Nanobody substitutions against a bacterial peptidase M15A domain protein

The surface covered by this nanobody is a patch of loops and adjoining helix on a bacterial peptidase M15A C-terminal domain-containing protein. It offers leucine, isoleucine and valine side chains, mixed with polar residues and exposed backbone. All structures and outcomes described here were computed, and none was measured in a binding experiment.

Target sequence: MITLTEYYMGRDREFPEEFEGANVEHNAKFLLHQVNGLLKSLNIDNVEVRSGWRPRVINEKVGGSSRSYHIVGRAIDIADPLGGLGIILSQNPEKLRAHQLWLEDPQKTKTWVHLDNGIRKDRESRIFLP

Starting nanobody (VHH, 124 residues): QVQLVESGGGLVQPGGSLRLSCAASGFTLSDYIVGWFRQDPGKEREFVAALNPIIGRTAYADSVKGRFTISRDNAKNTLYLQMNNPKPEDTAVYYCARIGFLTSLSSGARIDYWGQGTQVTVSS

Predicted complex (target, then binder):
Amino acid sequence: MITLTEYYMGRDREFPEEFEGANVEHNAKFLLHQVNGLLKSLNIDNVEVRSGWRPRVINEKVGGSSRSYHIVGRAIDIADPLGGLGIILSQNPEKLRAHQLWLEDPQKTKTWVHLDNGIRKDRESRIFLP
Amino acid sequence: QVQLVESGGGLVQPGGSLRLSCAASGFTLSDYIVGWFRQDPGKEREFVAALNPIIGRTAYADSVKGRFTISRDNAKNTLYLQMNNPKPEDTAVYYCARIGFLTSLSSGARIDYWGQGTQVTVSS
Repeated sequence: MITLTEYYMGRDREFPEEFEGANVEHNAKFLLHQVNGLLKSLNIDNVEVRSGWRPRVINEKVGGSSRSYHIVGRAIDIADPLGGLGIILSQNPEKLRAHQLWLEDPQKTKTWVHLDNGIRKDRESRIFLP
Repeated sequence: QVQLVESGGGLVQPGGSLRLSCAASGFTLSDYIVGWFRQDPGKEREFVAALNPIIGRTAYADSVKGRFTISRDNAKNTLYLQMNNPKPEDTAVYYCARIGFLTSLSSGARIDYWGQGTQVTVSS
């Protein structure tokens, strides 16, 4: 089960004004409710957060889009060093939909999975291309 | 019925080489993540190497990088671990595994099936 502390990665204390100004706590609580629900539905207990909330300066340093859902606490990257989690998630689009989550194409992320609760045109796969 | 049967263990001298084999049945090896773990008596199993043939990716524990090589033969549905330059600390029971996913090389694995293991002893 992913905690808010794991999601914030200490960045809430490093960038407190942006954290408050972007309403990150509210968004992150909702996101983690959805993500932890998905993981429980797949009987997945233990994962490693690769990237959680990204303040704008951190997002820029890692080459993230200026419109990234990480900036507002609505996206998470979970470690997937061999791509197995990406395969499992791709095979379960109904569970992605039930938890209102989108999966970035695992062929693009490779060693992590990106999940967000952003708004997009509906697709049966619940998989998007960046 | 899924089975994983390891073979090729035994006694090897430091600096020598040994190749472990894992014959898979009940599934097609090229459709799943597969790998090797090892265990000293009284300790937990530790990750050694894995291969995801679907996306062509391998991973190795730091302790074996540059010395061990994971490979496969799809025609024989068999996974291999080539152990070059083994050290006494490589002494362990080696297990073949079908891996559901791996989120951390140290602690984040879900294993679908285990083999029964093969003993490797590196003499001094």

Numbering runs sequentially along each chain and follows no antibody scheme. In the starting model, binder residues I33, N52, R57, A59 and L102 met target L82, while binder I54 lay against target I87. From CDR3, F101, T103 and R110 reached the target stretch from L42 to V47. Each trial was built on and compared with the template, meaning the best design up to that point.

1. N52K replaced a CDR2 asparagine that hydrogen bonded to the backbone of target L82. The calculation strongly disfavored it, and the starting design remained the template. The variant could not be placed reliably on the target. A short amide suits a nearby backbone group, and lysine was probably too long to reproduce that bond.

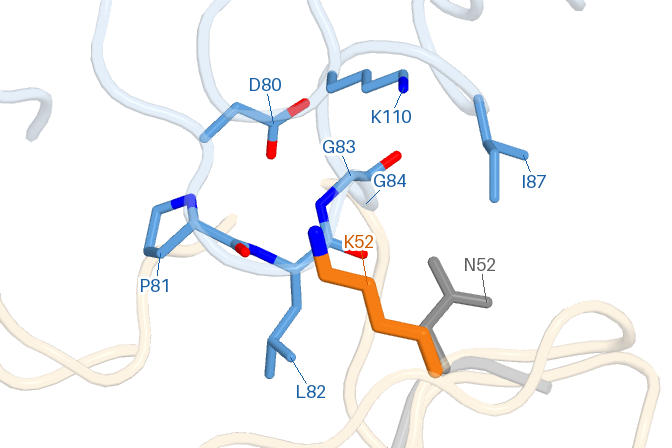
N52K laid onto the template's pose near target P81, L82 and G83, with the old side chain gray, the new one orange and target residues blue. Throughout, dashed lines are the polar contacts of just the one model drawn; the description keeps to bonds found in a majority of the models.

2. R110W put tryptophan in place of the CDR3 arginine that hydrogen bonded to the backbone of target L42. This was expected to reduce affinity greatly. No dependable binding mode emerged. Arginine carries hydrogen bond donors at the end of a flexible chain, and a rigid indole may have been unable to reach the same site.

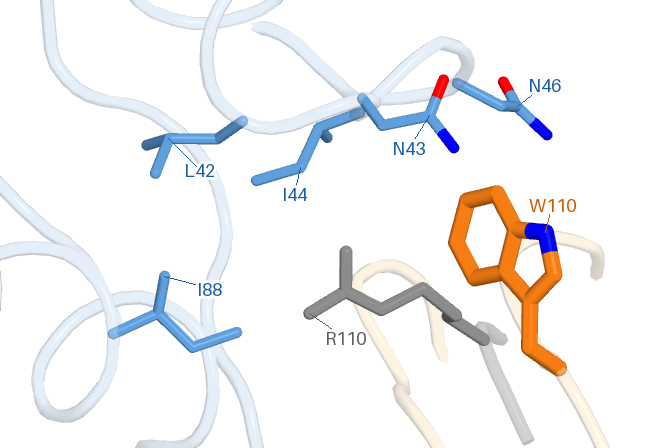
R110W beside target L42, N43 and I44.

3. I54R + L102Y changed a CDR2 isoleucine resting on target I87 and a CDR3 leucine resting on target L82. The pair was disfavored and was not kept. Its position on the target was uncertain, so contacts offered no explanation, and this trial alone could not separate the two substitutions.

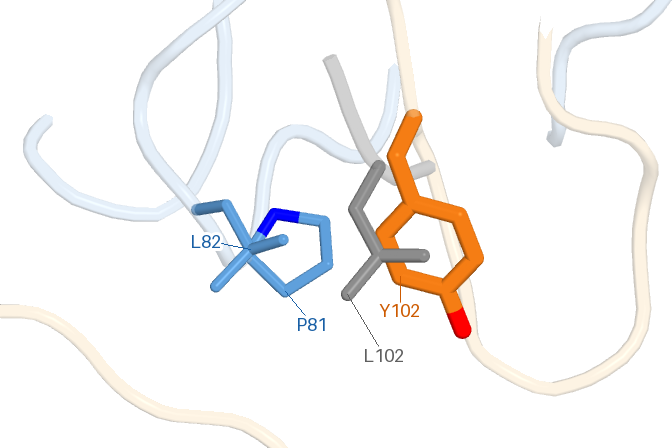
L102Y next to target P81 and L82.

4. S107T added a methyl group to a CDR3 serine that only grazed target N46. Predicted affinity was essentially unchanged, and the template kept its serine. Threonine made the same glancing contact, suggesting that this position was too peripheral for so small a change to matter.

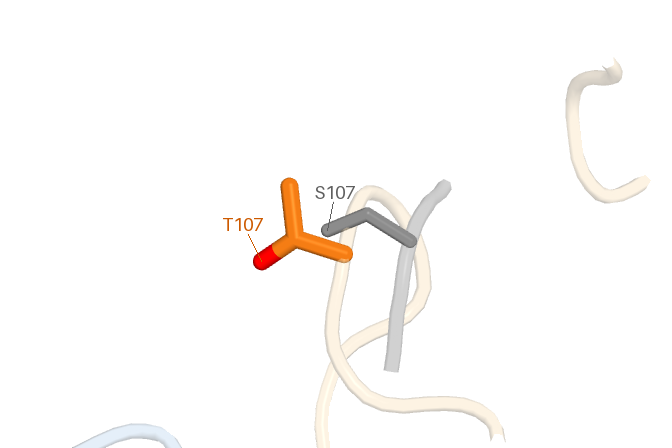
S107T, with no target residue near enough to be drawn.

5. A109G removed the methyl group of a CDR3 alanine that had no consistent contact with the target. The calculation strongly favored it, and this variant became the template. Glycine made no lasting contact either, but the interface shifted around it. Binder I99 and L105 came onto target L82, while binder A59 left L82 and binder F101 left target I88. Glycine allows backbone angles that other residues resist, so it may have let CDR3 settle with more of its hydrophobic side chains around L82.

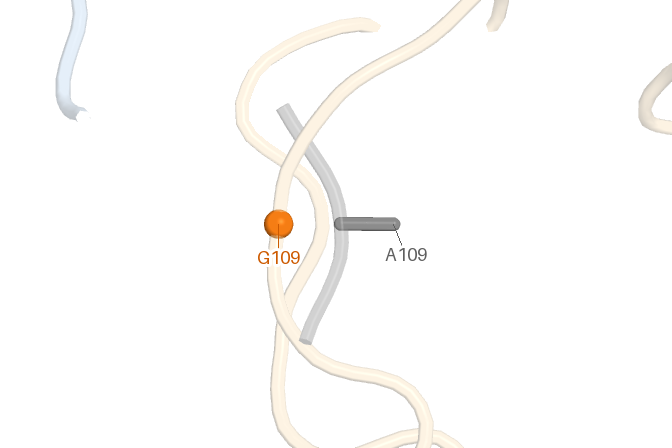
A109G, with no target residue within drawing range.

6. I54V + G100R shortened the binder side chain lying on target I87 and gave a long, charged one to a CDR3 glycine that skimmed target G84 and I88. Together they were expected to reduce affinity sharply, and both were dropped. V54 still met I87, and R100 lay against I88 and hydrogen bonded to the backbone of target L42. However, binder R110 lost its own bond to L42, and binder I99 and L105 came away from target L82. The new arginine may have displaced the loop, although its effect was not isolated.

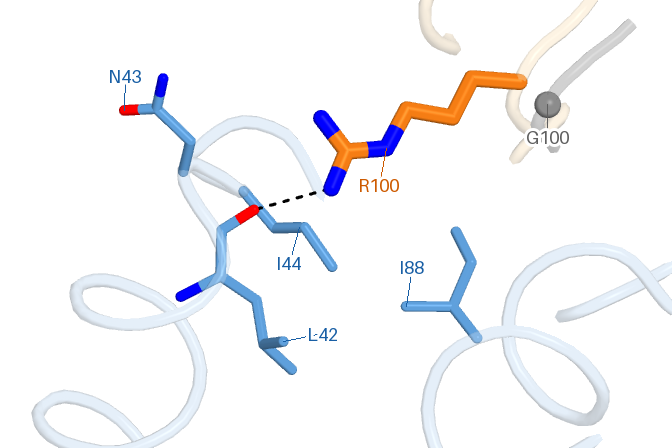
G100R among target L42, N43, I44 and I88.

7. L102Y, now made alone, replaced the binder leucine against target L82 with an aromatic residue. It was heavily disfavored. Tyrosine still touched L82, but the neighboring binder T103 lost contact with target V47. The larger ring probably fitted only by pushing this part of CDR3 out of position.

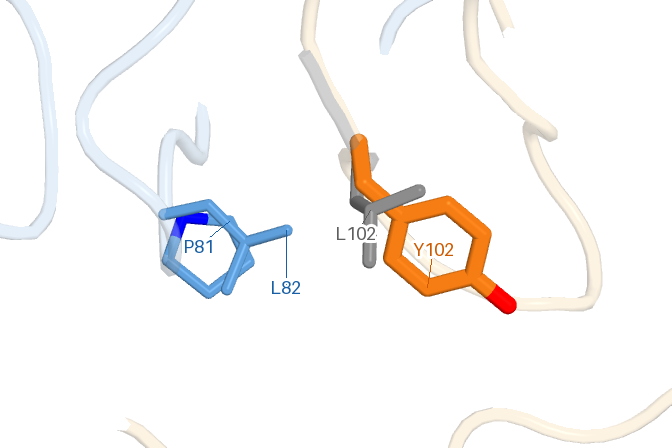
L102Y with target P81 and L82.

8. I55S + L102W made a CDR2 isoleucine that touched target Q107 small and polar, and enlarged the binder leucine on target L82. A large reduction in affinity was expected. The model found no convincing arrangement for the complex. Crowding at position 102 would agree with trial 7, but the loss of nonpolar surface at 55 could also have contributed.

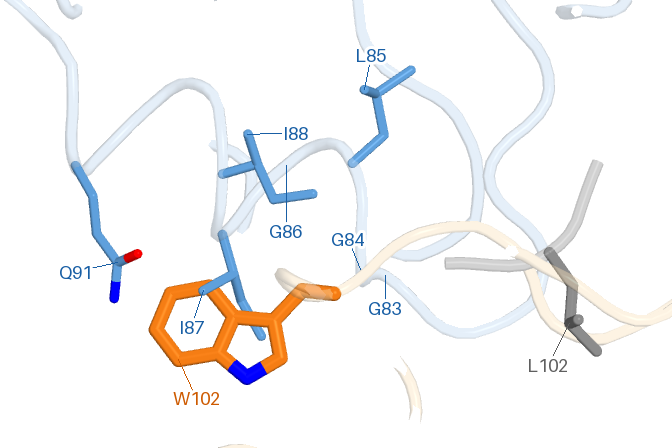
L102W laid onto the template's pose, with target G83 through I88 and Q91.

9. I33F + I55Y exchanged two binder isoleucines for aromatic residues. I33, in CDR1, had touched target L82 and I87, and I55 had touched target Q107. The calculation strongly disfavored the pair and gave no trustworthy contacts. One or both rings may have been too bulky for the space that isoleucine filled.

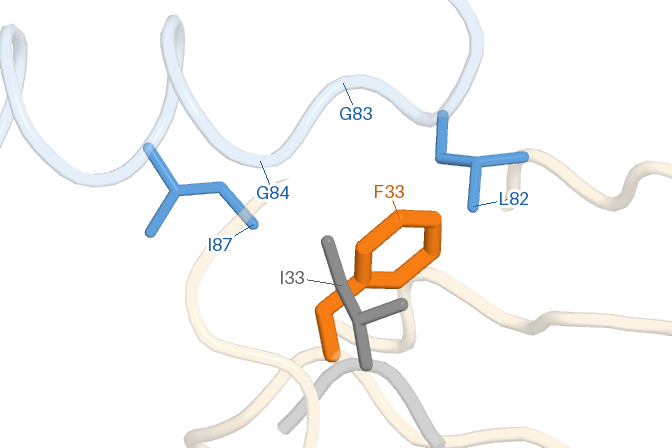
I33F near target L82, G83, G84 and I87.

10. R110N shortened the binder arginine, which in this template hydrogen bonded to the backbone of target L42 and N43. The substitution was expected to reduce affinity, so arginine stayed. Asparagine had no persistent contact with the target. Its amide can donate hydrogen bonds, but it apparently lacked the reach to do so here.

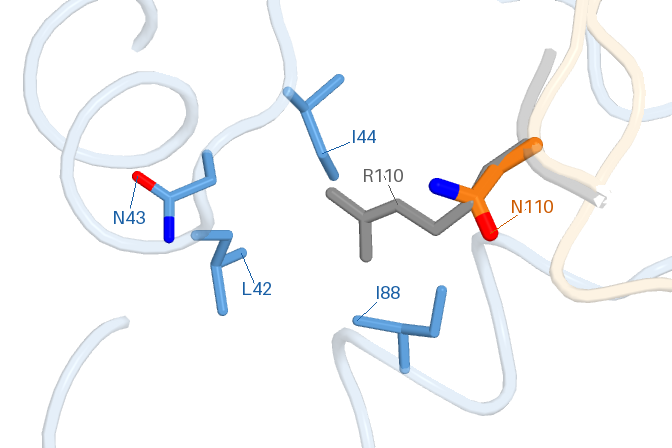
R110N with target L42, N43, I44 and I88.

11. I54R + S106T altered the CDR2 isoleucine on target I87 and a CDR3 serine with no regular target contact. The pair was expected to enhance affinity, and both joined A109G in the template. R54 kept the contact with I87 and added a backbone hydrogen bond with target Q107. Next to it, binder I55 gained packing and a backbone hydrogen bond with target K110, while T106 stayed out of the interface. Arginine's long nonpolar stem can stand in for an aliphatic side chain, and the contacts suggested a closer fit of CDR2, but neither substitution was tested alone. In hindsight, L102Y was the likelier liability in trial 3.

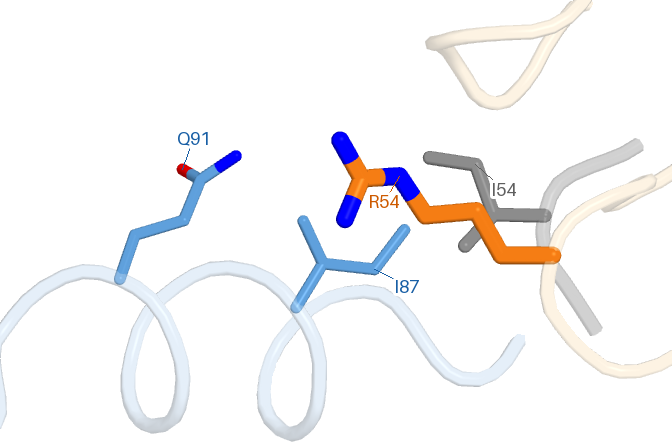
I54R beside target I87 and Q91.

12. L102I moved the branch point of the binder side chain on target L82 without changing its size. The calculation disfavored it, and leucine was retained. Isoleucine touched target P81 as well as L82, but binder R54 lost its bond to target Q107, and binder I55 lost its hold on target K110. Branching nearer the backbone may have tilted the nanobody, gaining a local contact at the expense of CDR2.

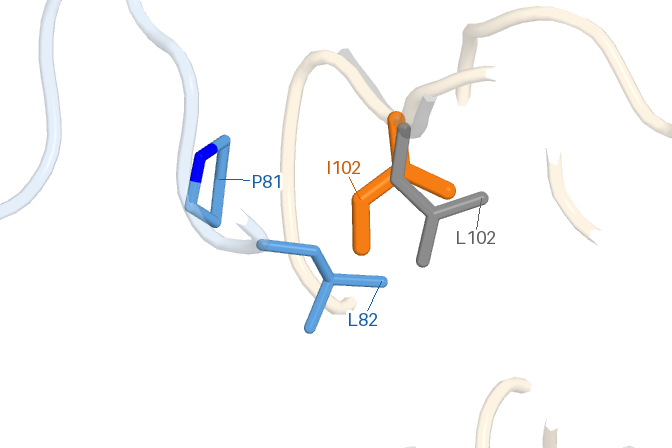
L102I against target P81 and L82.

13. T103D placed a negative charge where a CDR3 threonine lay against target V47 and E48. Predicted affinity fell steeply. No reliable complex was obtained, but a carboxylate would plausibly be repelled by E48 and would be a poor partner for the nonpolar V47.

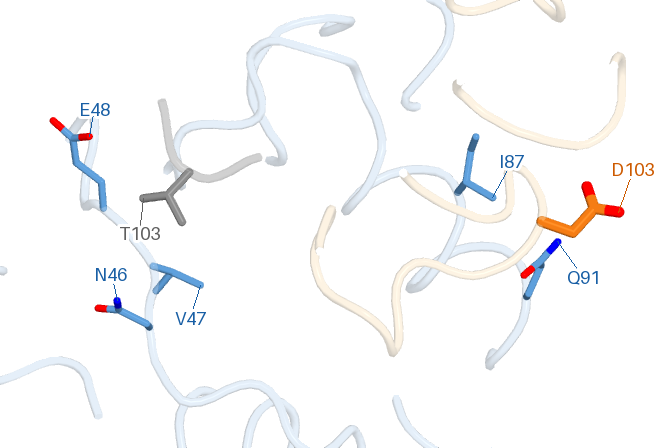
T103D laid onto the template's pose near target N46, V47 and E48.

14. I33F + I99W enlarged two binder isoleucines that both touched target L82, with I33 also touching target I87. This combination was strongly disfavored, and its binding geometry was unresolved. Aromatic rings may have overfilled the space around L82. I33F was also present in trial 9, but in neither case was it the only change.

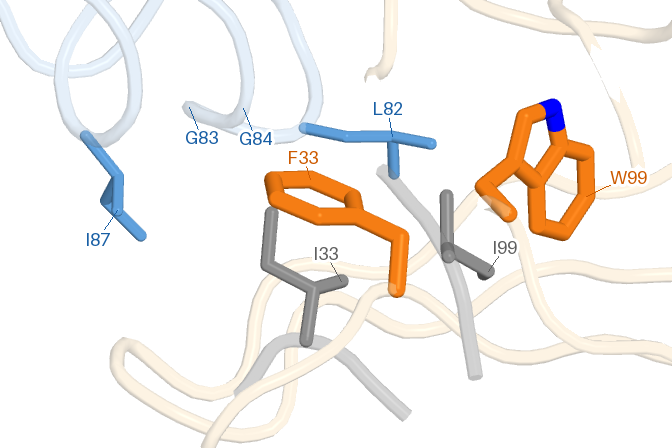
I33F + I99W around target L82, G83, G84 and I87.

15. I55A + F101L trimmed two binder side chains. I55 had contacted target Q107 and K110, and F101 had covered target I44, G84 and L85. The pair was expected to reduce affinity substantially. The nanobody had no well-defined placement. Both substitutions removed nonpolar surface, a likely cost that could not be divided between them.

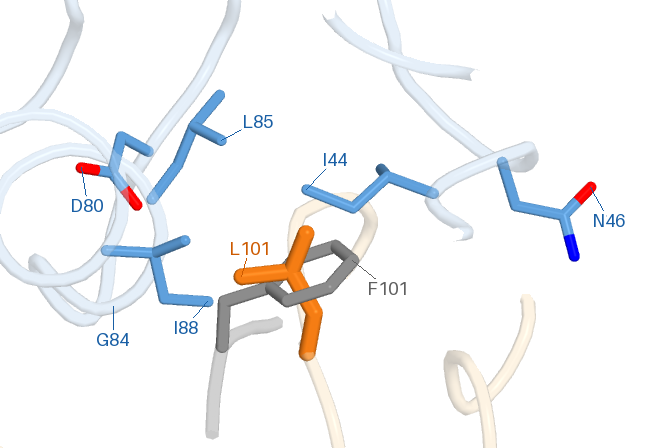
F101L near target I44, G84, L85 and I88.

16. I99L + R110L reshaped a binder residue on target L82 and replaced the arginine bonded to the backbone of target L42. The calculation weighed heavily against the pair and left its contacts undetermined. A leucine side chain cannot supply arginine's hydrogen bond, which fitted the earlier results at 110. Whether I99L alone would be tolerated remained unknown.

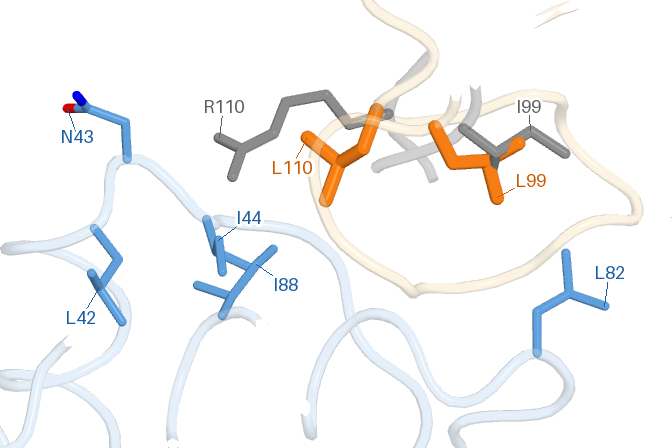
I99L + R110L laid onto the template's pose, with target L42, N43, I44 and L82.

17. L105H substituted a polar ring for the CDR3 leucine that rested on target P81 and L82. It was expected to reduce affinity by a wide margin. Histidine left both residues and only brushed target E48. Binder F47, in the framework, and A50, in CDR2, also lost contact with L82, and binder I33 parted from target I87. The leucine probably helped hold the whole hydrophobic cluster in place.

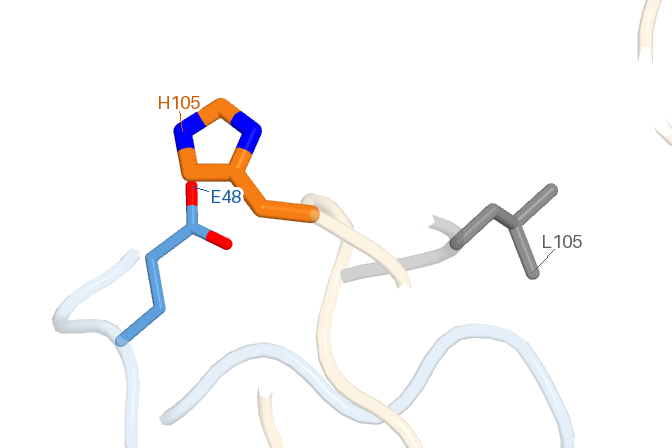
L105H near target E48, with the template laid onto the variant's pose.

18. F101M + R110Y replaced the binder ring on target I44, G84 and L85 with a flexible chain, and the arginine bonded to target L42 with a phenol. The variant was strongly disfavored, leaving the template unchanged. It could not be positioned with any certainty. Losing the flat face of phenylalanine, the reach of arginine, or both could have accounted for this.

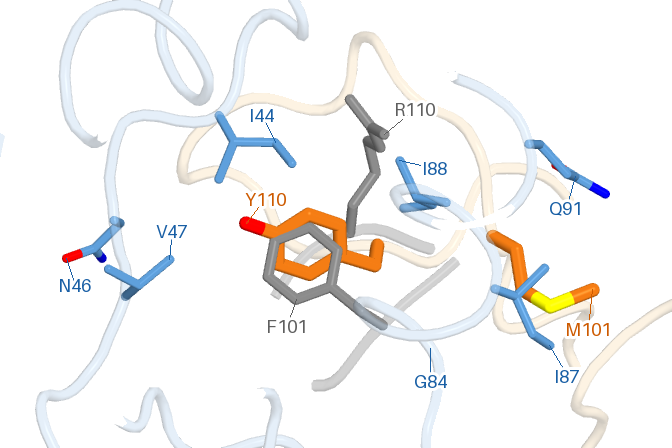
F101M + R110Y laid onto the template's pose, with target I44, V47, G84 and I88.

The best design was the template from trial 11, carrying I54R + S106T + A109G. It was expected to have much higher affinity than the starting nanobody, and its interface was predicted with confidence.

Final sequence: QVQLVESGGGLVQPGGSLRLSCAASGFTLSDYIVGWFRQDPGKEREFVAALNPRIGRTAYADSVKGRFTISRDNAKNTLYLQMNNPKPEDTAVYYCARIGFLTSLTSGGRIDYWGQGTQVTVSS

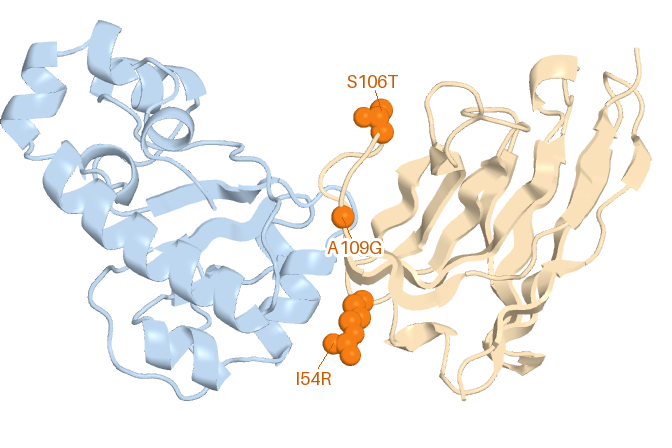
The final complex, with the target pale blue, the binder pale orange and the side chains changed by I54R + S106T + A109G as orange spheres.

Above all, the predictions favored a close-fitting hydrophobic pocket around target L82. Binder I33, F47, A50, I99, L102 and L105 lined it, with N52 bonding to the L82 backbone and R57 lying alongside and bonding to the backbone of target P81. Leucine was preferred to both tyrosine and isoleucine at 102. On one flank, the favored design had an aromatic F101 over target I44, G84 and L85, a small neutral T103 on target V47 and E48, and a long hydrogen bond donor, R110, reaching the backbone of target L42. On the other, binder R54 and I55 combined packing with backbone hydrogen bonds across target I87, Q107 and K110. Glycine was favored at binder position 109, apparently for its effect on the shape of CDR3.

The predictions argued against lysine at binder position 52, an acid at 103, histidine at 105 and every replacement tried for R110. Added bulk at 33, 99 or 100 and replacement of I55 or F101 were also disfavored, though only ever in paired substitutions. A new contact was no guarantee of a predicted gain when it came at the cost of established ones.